# A nanobody against a cold-shock protein

Our starting design is a nanobody that rests its three CDR loops, and a little of its framework, against a cold-shock DNA-binding family protein from Acetobacteraceae. Every structure here is computed, and every verdict on binding reflects the predicted quality of an interface, with no experiment behind it.

The target: MPTGTVVWYQAHKGYGFIRPDDGGPDVMVHASVVEAAGRRELKKGEEITYEATQLPKKPAPIVTRIAPG

The starting nanobody: QVQLVESVGGLVQPGDSLRLSCAASGPNFRINIMAWFRQVPGKEREFVSHIFDSGYAKYADSVEGRFTISRDSAKRTVYLQMNTLAPEDTAAYYCAALVFLYGSGNRVDVQFSWGQGTLVTVSS

Predicted structure:
Amino acid sequence: MPTGTVVWYQAHKGYGFIRPDDGGPDVMVHASVVEAAGRRELKKGEEITYEATQLPKKPAPIVTRIAPG
Amino acid sequence: QVQLVESVGGLVQPGDSLRLSCAASGPNFRINIMAWFRQVPGKEREFVSHIFDSGYAKYADSVEGRFTISRDSAKRTVYLQMNTLAPEDTAAYYCAALVFLYGSGNRVDVQFSWGQGTLVTVSS
């Protein structure tokens, strides 16, 4: 499972970004994924293990799950 | 899976405005993100704008200040107001919708839908 660092998360905007440890582009994490993990927010700099799926014709994968660091 | 239908685009002159709409039908899921993309023949489909169910919106640099995305919270409809159109904005415009559904193991399932596209031509 990929790992990364939370760049930022803003609950009032309903999303944030994770910087992958492997050096790829930052990936978006939506509030639904954070809430499914039982959390209200993510902290900047927090290490996160996540799952993502690549959707057809979409340039970036979509985060579908996060796990406690 | 939700289906998306864009409004008819059009042929306009440089400096004109045009408003696109996109309505969702099918399963009555809450749509978490609605977006617009565009594609010029021979190029990859590119991001134009998206709007979250929170109301927060983001724009590509090339359209910020000229385009405005909005959505009707009571309807599953997204709009793109395009002002100060230029020939560089000529493209097929595609609506997109992303639905997050709770899955097993604290995971969400994702449904991602594209519209059929609508042509916007800005004369040179």

Numbering runs sequentially along each chain, not by an antibody scheme. The binder's CDR1 sits against target His30, while CDR2 covers target Lys13, Tyr15 and His30. The long CDR3 places Phe100 among target His30, Ser32, Val33 and Ile62, runs alongside the strand carrying Thr64 and Arg65, and ends by the target loop from Leu55 to Pro59.

Each variant is made from the best design so far, which we call the template, and is compared with it. Swaps are always in the binder.

## The base and middle of CDR3

We begin with isoleucine in place of Phe112, which raises predicted affinity over the template. Both side chains pack against target Leu55 and Lys58, so the difference shows up around them. Framework residues Phe37, Arg45 and Trp114 gain contacts with target Pro59, Lys57 and Lys58, respectively, while binder Val108 loses its packing on target Thr64. The smaller side chain may let this loop settle closer to the framework. Ile112 goes into the template.

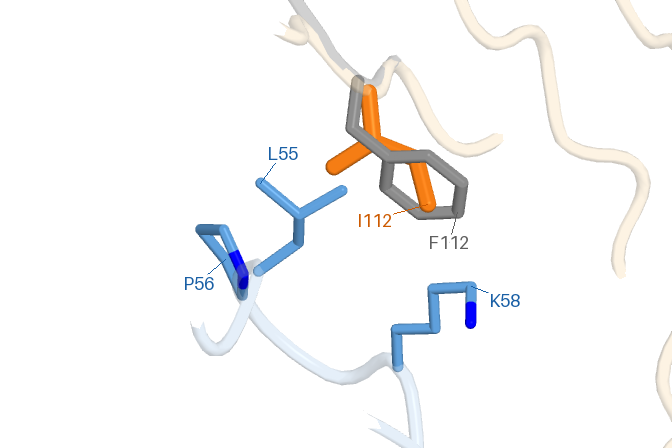
Isoleucine in place of Phe112 beside target Leu55, Pro56 and Lys58, with the old side chain gray, the new one orange and target residues blue. Throughout, dashed lines are the polar contacts of just the one model drawn; some don't hold up in repeat predictions, and the text doesn't count them.

Next come methionine in place of the binder's Lys58 and tryptophan in place of Ile112: predicted binding deteriorates sharply. The model cannot place this variant reliably, so we have only the old contacts to reason from. That CDR2 lysine merely grazes target Tyr15 and Phe17, whereas Ile112 fits against the target loop. Crowding by tryptophan is plausible, but we cannot separate the two swaps.

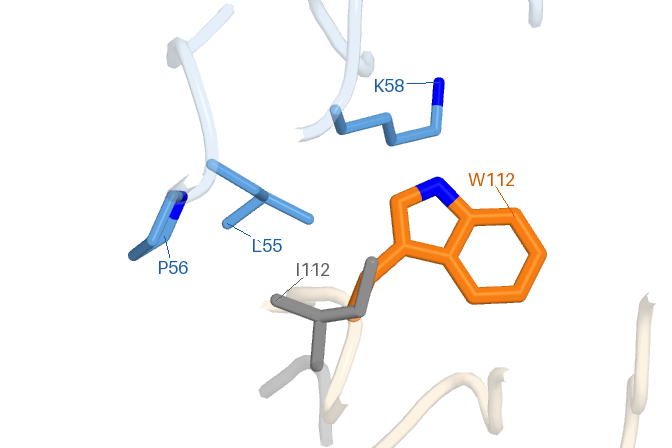
Tryptophan in place of Ile112, overlaid on the template's pose, with target Leu55, Pro56 and Lys58.

With glycine in place of Asn106, the target is predicted to be engaged about as well as by the template. The asparagine packs on target Ala36, and the glycine only brushes Ala36, Thr64 and Arg65. This side chain seems to contribute little, and the template stays as it is.

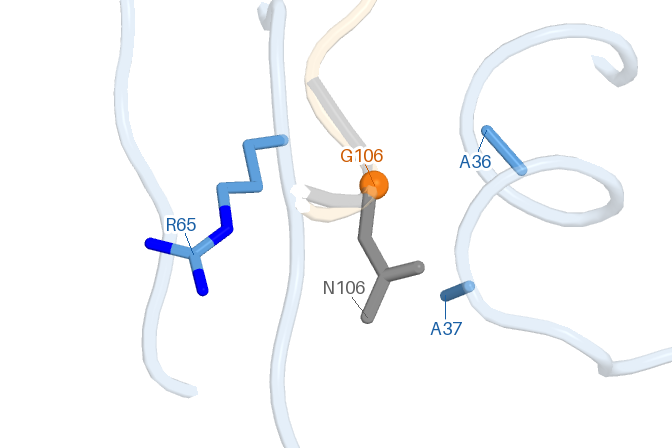
Glycine in place of Asn106, near target Ala36, Ala37 and Arg65.

## CDR2 and its partners in CDR3

Following the swap to arginine in place of Tyr56, predicted binding is greatly reduced. The tyrosine lies against target Lys13 and Tyr15, and with arginine no dependable complex emerges. A likely reason is that we have put a long, positively charged side chain beside a lysine.

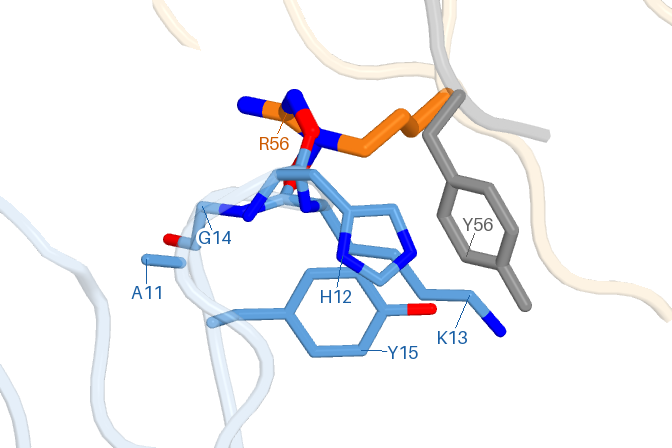
Arginine in place of Tyr56, with target Ala11, His12, Lys13, Gly14 and Tyr15.

Against the same template, serine in place of Tyr56 together with asparagine in place of Gly105 raises predicted affinity. Serine keeps the contact with target Lys13 but gives up Tyr15. Asparagine preserves the glycine's backbone hydrogen bond to target Arg65. Elsewhere, binder Phe52 now reaches target Met28, and binder Val108 reaches target Ser32, which suggests a slightly closer seating. We cannot say which swap is responsible, and both are carried forward.

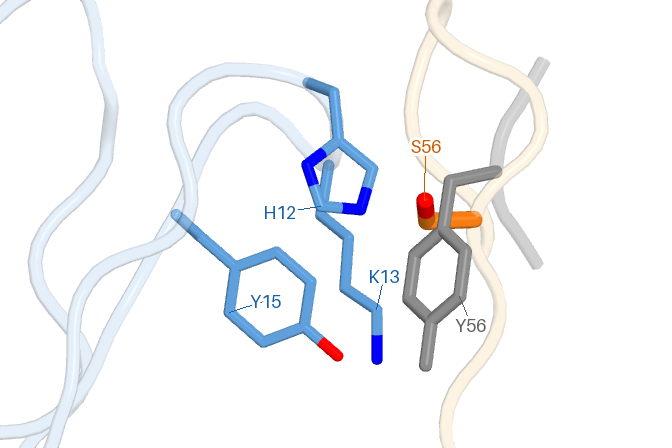
Serine in place of Tyr56, with target His12, Lys13 and Tyr15.

Now take leucine in place of Ser56 and histidine in place of Phe100: computed binding falls far below the template's, and the binder's position becomes uncertain. Ser56 touches target Lys13, while Phe100 fills the central site formed by target His30, Ser32, Val33 and Ile62. A smaller, more polar ring could be a poor match for that valine and isoleucine, though the leucine may share the blame.

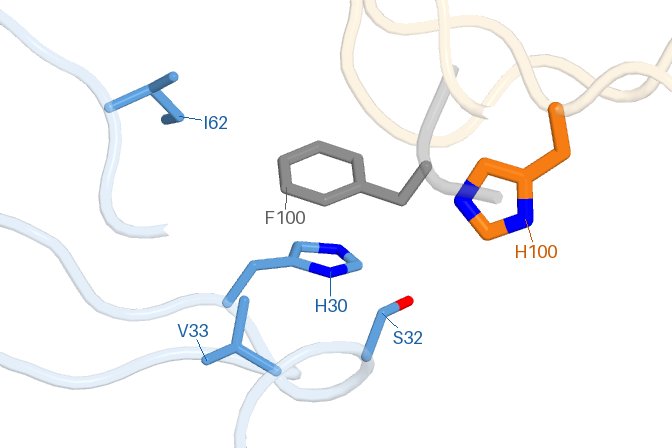
Histidine in place of Phe100, overlaid on the template's pose, among target His30, Ser32, Val33 and Ile62.

With glycine in place of Asn106 on this newer template, predicted engagement is about the same. The asparagine now only skims target Ala36, Ala37, Thr64 and Arg65, and glycine stays near all but Ala37. There is apparently little to lose here or to gain, so Asn106 remains.

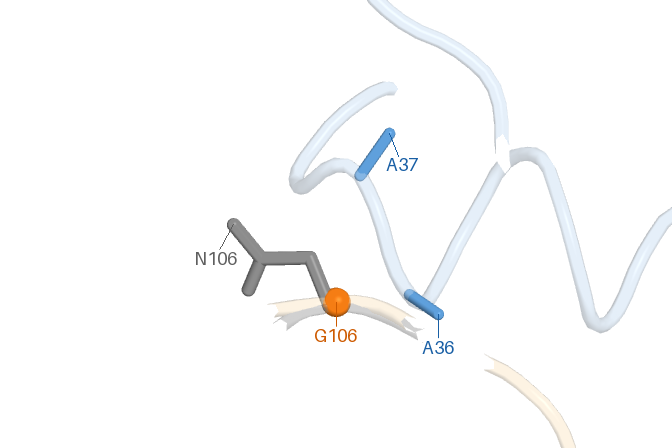
Glycine in place of Asn106, beside target Ala36 and Ala37.

## Side chains facing the loop and His30

Following a return to phenylalanine in place of Ile112, predicted binding drops steeply, and no convincing arrangement is found. Notice that the starting design does accommodate phenylalanine here, against the same target Leu55 and Lys58. Perhaps the swaps at 56 and 105 leave less room for a ring, but the contacts do not explain the size of the drop.

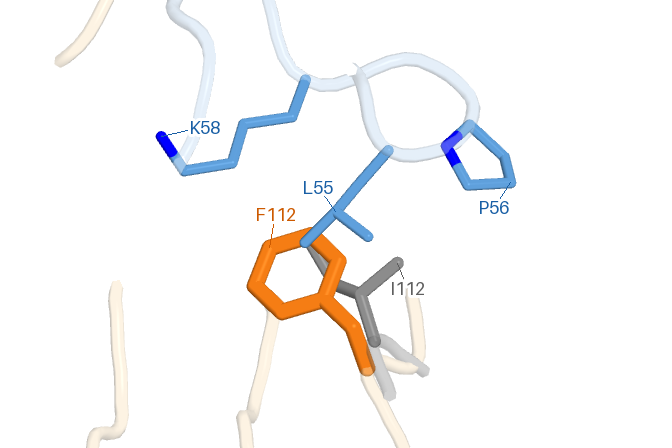
Phenylalanine in place of Ile112, overlaid on the template's pose, with target Leu55, Pro56 and Lys58.

Relative to the template, aspartate in place of Phe52 plus phenylalanine in place of Tyr102 lowers predicted affinity a great deal, leaving no reliable complex. Phe52 covers target Tyr15, Met28 and His30, a surface that a short, charged side chain would struggle to fill. Tyr102 packs on target Ser32 and Ala36 and hydrogen-bonds to Glu35, presumably through the hydroxyl that phenylalanine lacks. Either loss could matter.

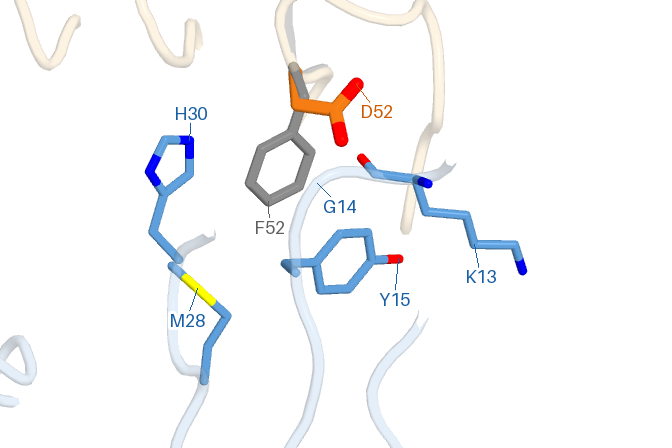
Aspartate in place of Phe52, overlaid on the template's pose, with target Lys13, Gly14, Tyr15, Met28 and His30.

Then we have tyrosine in place of Arg107 with phenylalanine in place of Ile112: modelled binding deteriorates severely, and the placement is again unresolved. Arg107 forms a salt bridge with target Glu51 and packs on Thr64 and Arg65, despite sharing the latter's charge. Tyrosine cannot make that bridge. But Phe112 alone produces a large drop, so we learn little about position 107.

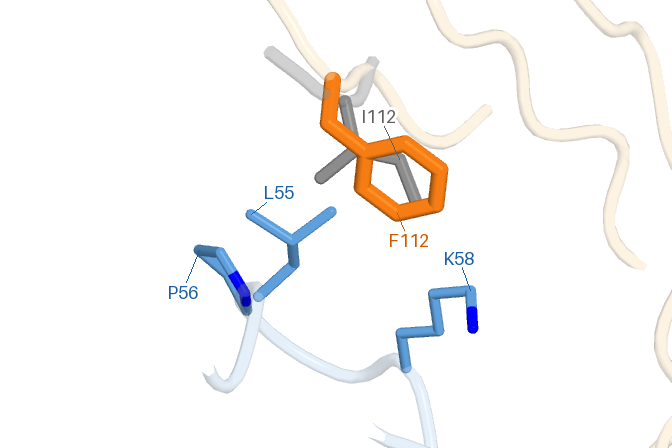
Phenylalanine in place of Ile112, overlaid on the template's pose, next to target Leu55, Pro56 and Lys58.

With phenylalanine in place of the binder's Asn32, the target is predicted to be engaged far worse. This CDR1 asparagine rests on target His30, which binder Ile33, Phe52 and Phe100 also touch. The variant yields no trustworthy structure, possibly because there is no space for another ring in that cluster.

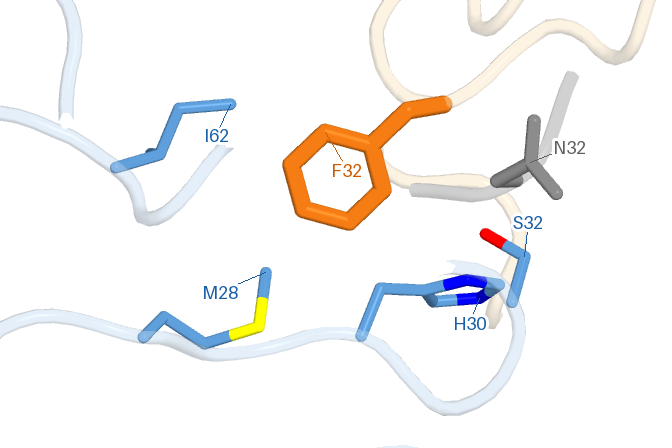
Phenylalanine in place of Asn32, with target Met28, His30, Ser32 and Ile62.

Following the swap to tryptophan in place of Phe100, predicted binding is much reduced, and the model fails to settle on a complex. Here the swap stands alone, and it keeps an aromatic ring system. The site between target His30, Ser32, Val33 and Ile62 therefore seems selective for size and shape, with phenylalanine the best fit of the three rings tried.

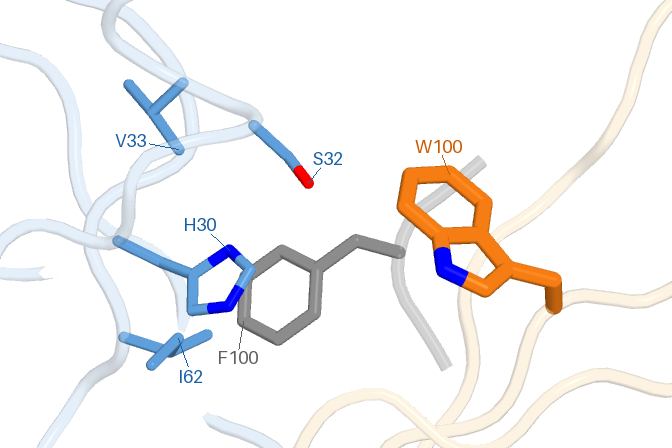
Tryptophan in place of Phe100, overlaid on the template's pose, among target His30, Ser32, Val33 and Ile62.

## The edge of CDR2

Taking the template as baseline, tryptophan in place of the binder's Ala57 leaves predicted affinity roughly level. Large or small, this residue hardly reaches target Tyr15. Binder Ser56 gains a hydrogen bond to the backbone of target Lys13, while binder Phe100 loses its contact with target Val33. The extra bulk probably points away from the interface, and we keep the alanine.

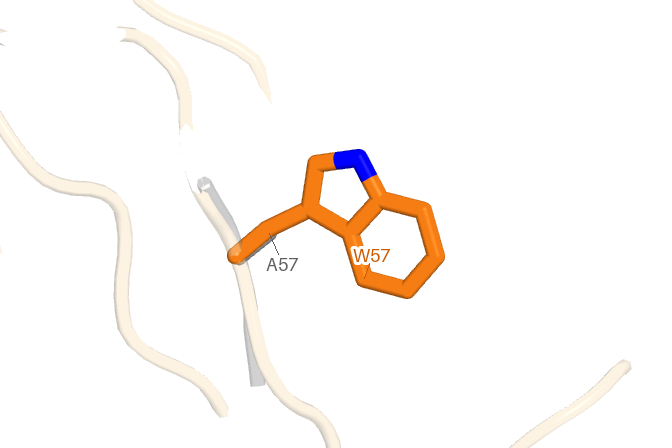
Tryptophan in place of Ala57, with no target residue close enough to be drawn.

One position along, we try glutamate in place of the binder's Lys58: predicted binding improves on the template. In the current template the lysine packs on target Phe17. Glutamate keeps that contact, adds packing on target Tyr15 and forms a hydrogen bond with it. A carboxylate is a good acceptor for a tyrosine hydroxyl, which may account for the gain. Glu58 joins the template.

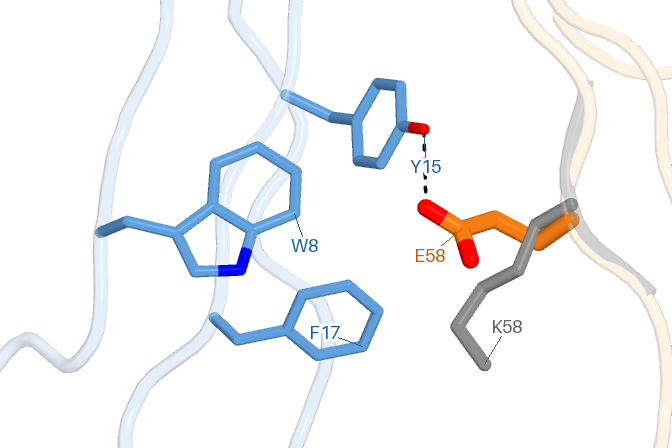
Glutamate in place of the binder's Lys58, with target Trp8, Tyr15 and Phe17.

## CDR3 and CDR1

With glycine in place of Asn106 and phenylalanine in place of Ile112, the target is predicted to be engaged much more poorly, with no well-defined complex. Asn106 has only glancing contacts, now including target Pro68, and removing its side chain has twice been neutral. Suspicion falls on the loss of isoleucine against target Leu55 and Lys58.

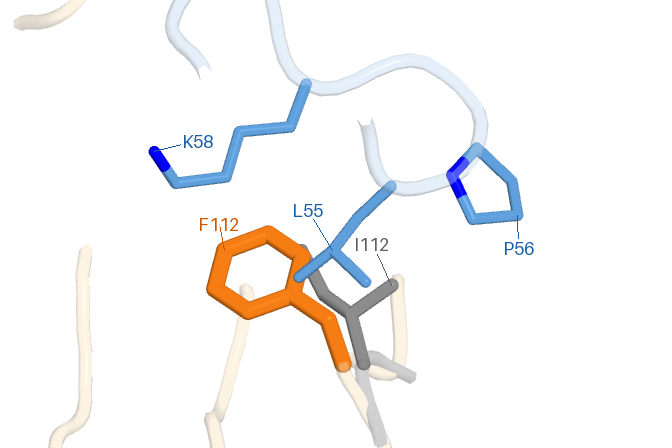
Phenylalanine in place of Ile112, overlaid on the template's pose, facing target Leu55, Pro56 and Lys58.

Following phenylalanine in place of Ile112 on its own, predicted binding is again heavily reduced, and the binder cannot be placed with confidence. So this swap is enough for a large drop without the glycine. Even with Glu58 present, the contact with target Leu55 and Lys58 seems to need the more compact residue.

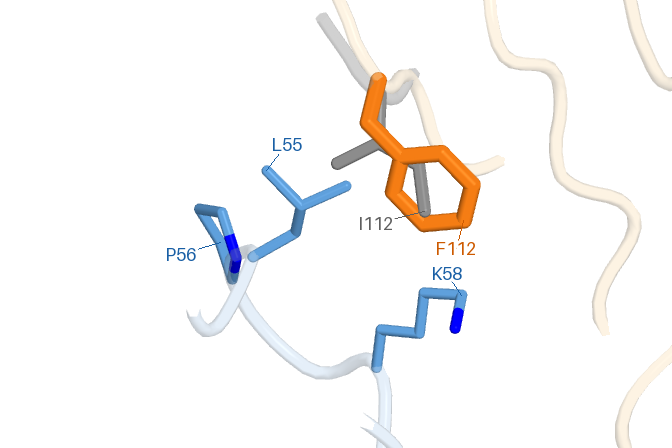
Phenylalanine alone in place of Ile112, overlaid on the template's pose, with target Leu55, Pro56 and Lys58.

Compared with the template, arginine in place of the binder's Ile33 along with aspartate in place of Asn105 lowers predicted affinity drastically, and no credible structure results. Ile33 packs on target His30, where a long, charged side chain may be hard to bury. Asn105 bonds to target Arg65 through its backbone, which aspartate could in principle also do. That makes the arginine the likelier cause, though neither swap is tested alone.

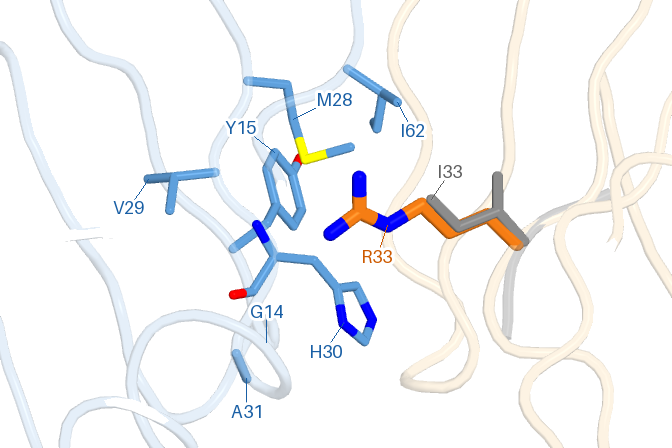
Arginine in place of Ile33, overlaid on the template's pose, with target Gly14, Tyr15, Met28, Val29, His30, Ala31 and Ile62.

## The whole interface

The best design carries serine in place of Tyr56, glutamate in place of Lys58, asparagine in place of Gly105 and isoleucine in place of Phe112. It is predicted to bind far better than the starting design, with a confidently modelled interface.

Its sequence: QVQLVESVGGLVQPGDSLRLSCAASGPNFRINIMAWFRQVPGKEREFVSHIFDSGSAEYADSVEGRFTISRDSAKRTVYLQMNTLAPEDTAAYYCAALVFLYGSNNRVDVQISWGQGTLVTVSS

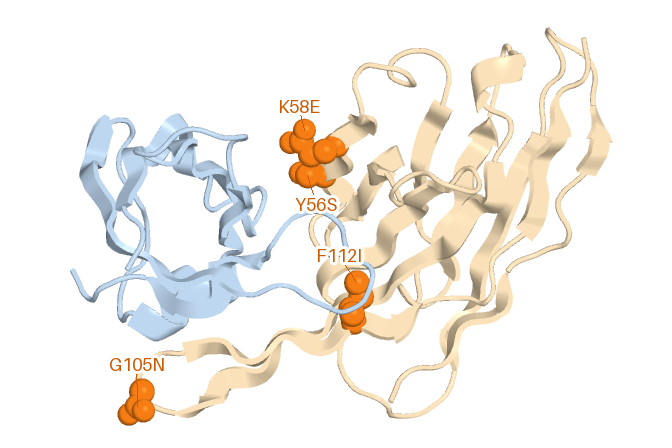
The final complex, with the target pale blue, the binder pale orange and the side chains that differ from the start as orange spheres.

So what does this target want? At the center, the predictions favor close packing around target His30: compact Asn32 and Ile33 from the binder, Phe52 reaching toward target Tyr15 and Met28, and Phe100 toward target Val33 and Ile62. On the CDR2 side, they favor an acceptor such as Glu58 for target Tyr15. Serine suits position 56 beside target Lys13, although it is only seen together with Asn105.

Along CDR3, the favored design keeps Tyr102 bonded to target Glu35, Arg107 paired with target Glu51, and backbone hydrogen bonds from Asn105 and Val108 to target Arg65 and Thor64's strand partner position, Thr64, though no variant tests these bonds singly. Against the target loop at Leu55 and Lys58, the predictions favor branched, aliphatic Ile112, backed by framework Phe37 and Trp114.

Binder positions 57 and 106 tolerate the swaps tried but offer no predicted gain. The predictions argue against a ring at 32 or 112, tryptophan at 100, and arginine at 56. More tentatively, since the evidence comes from paired swaps, they also argue against putting charged side chains into the packing around target His30.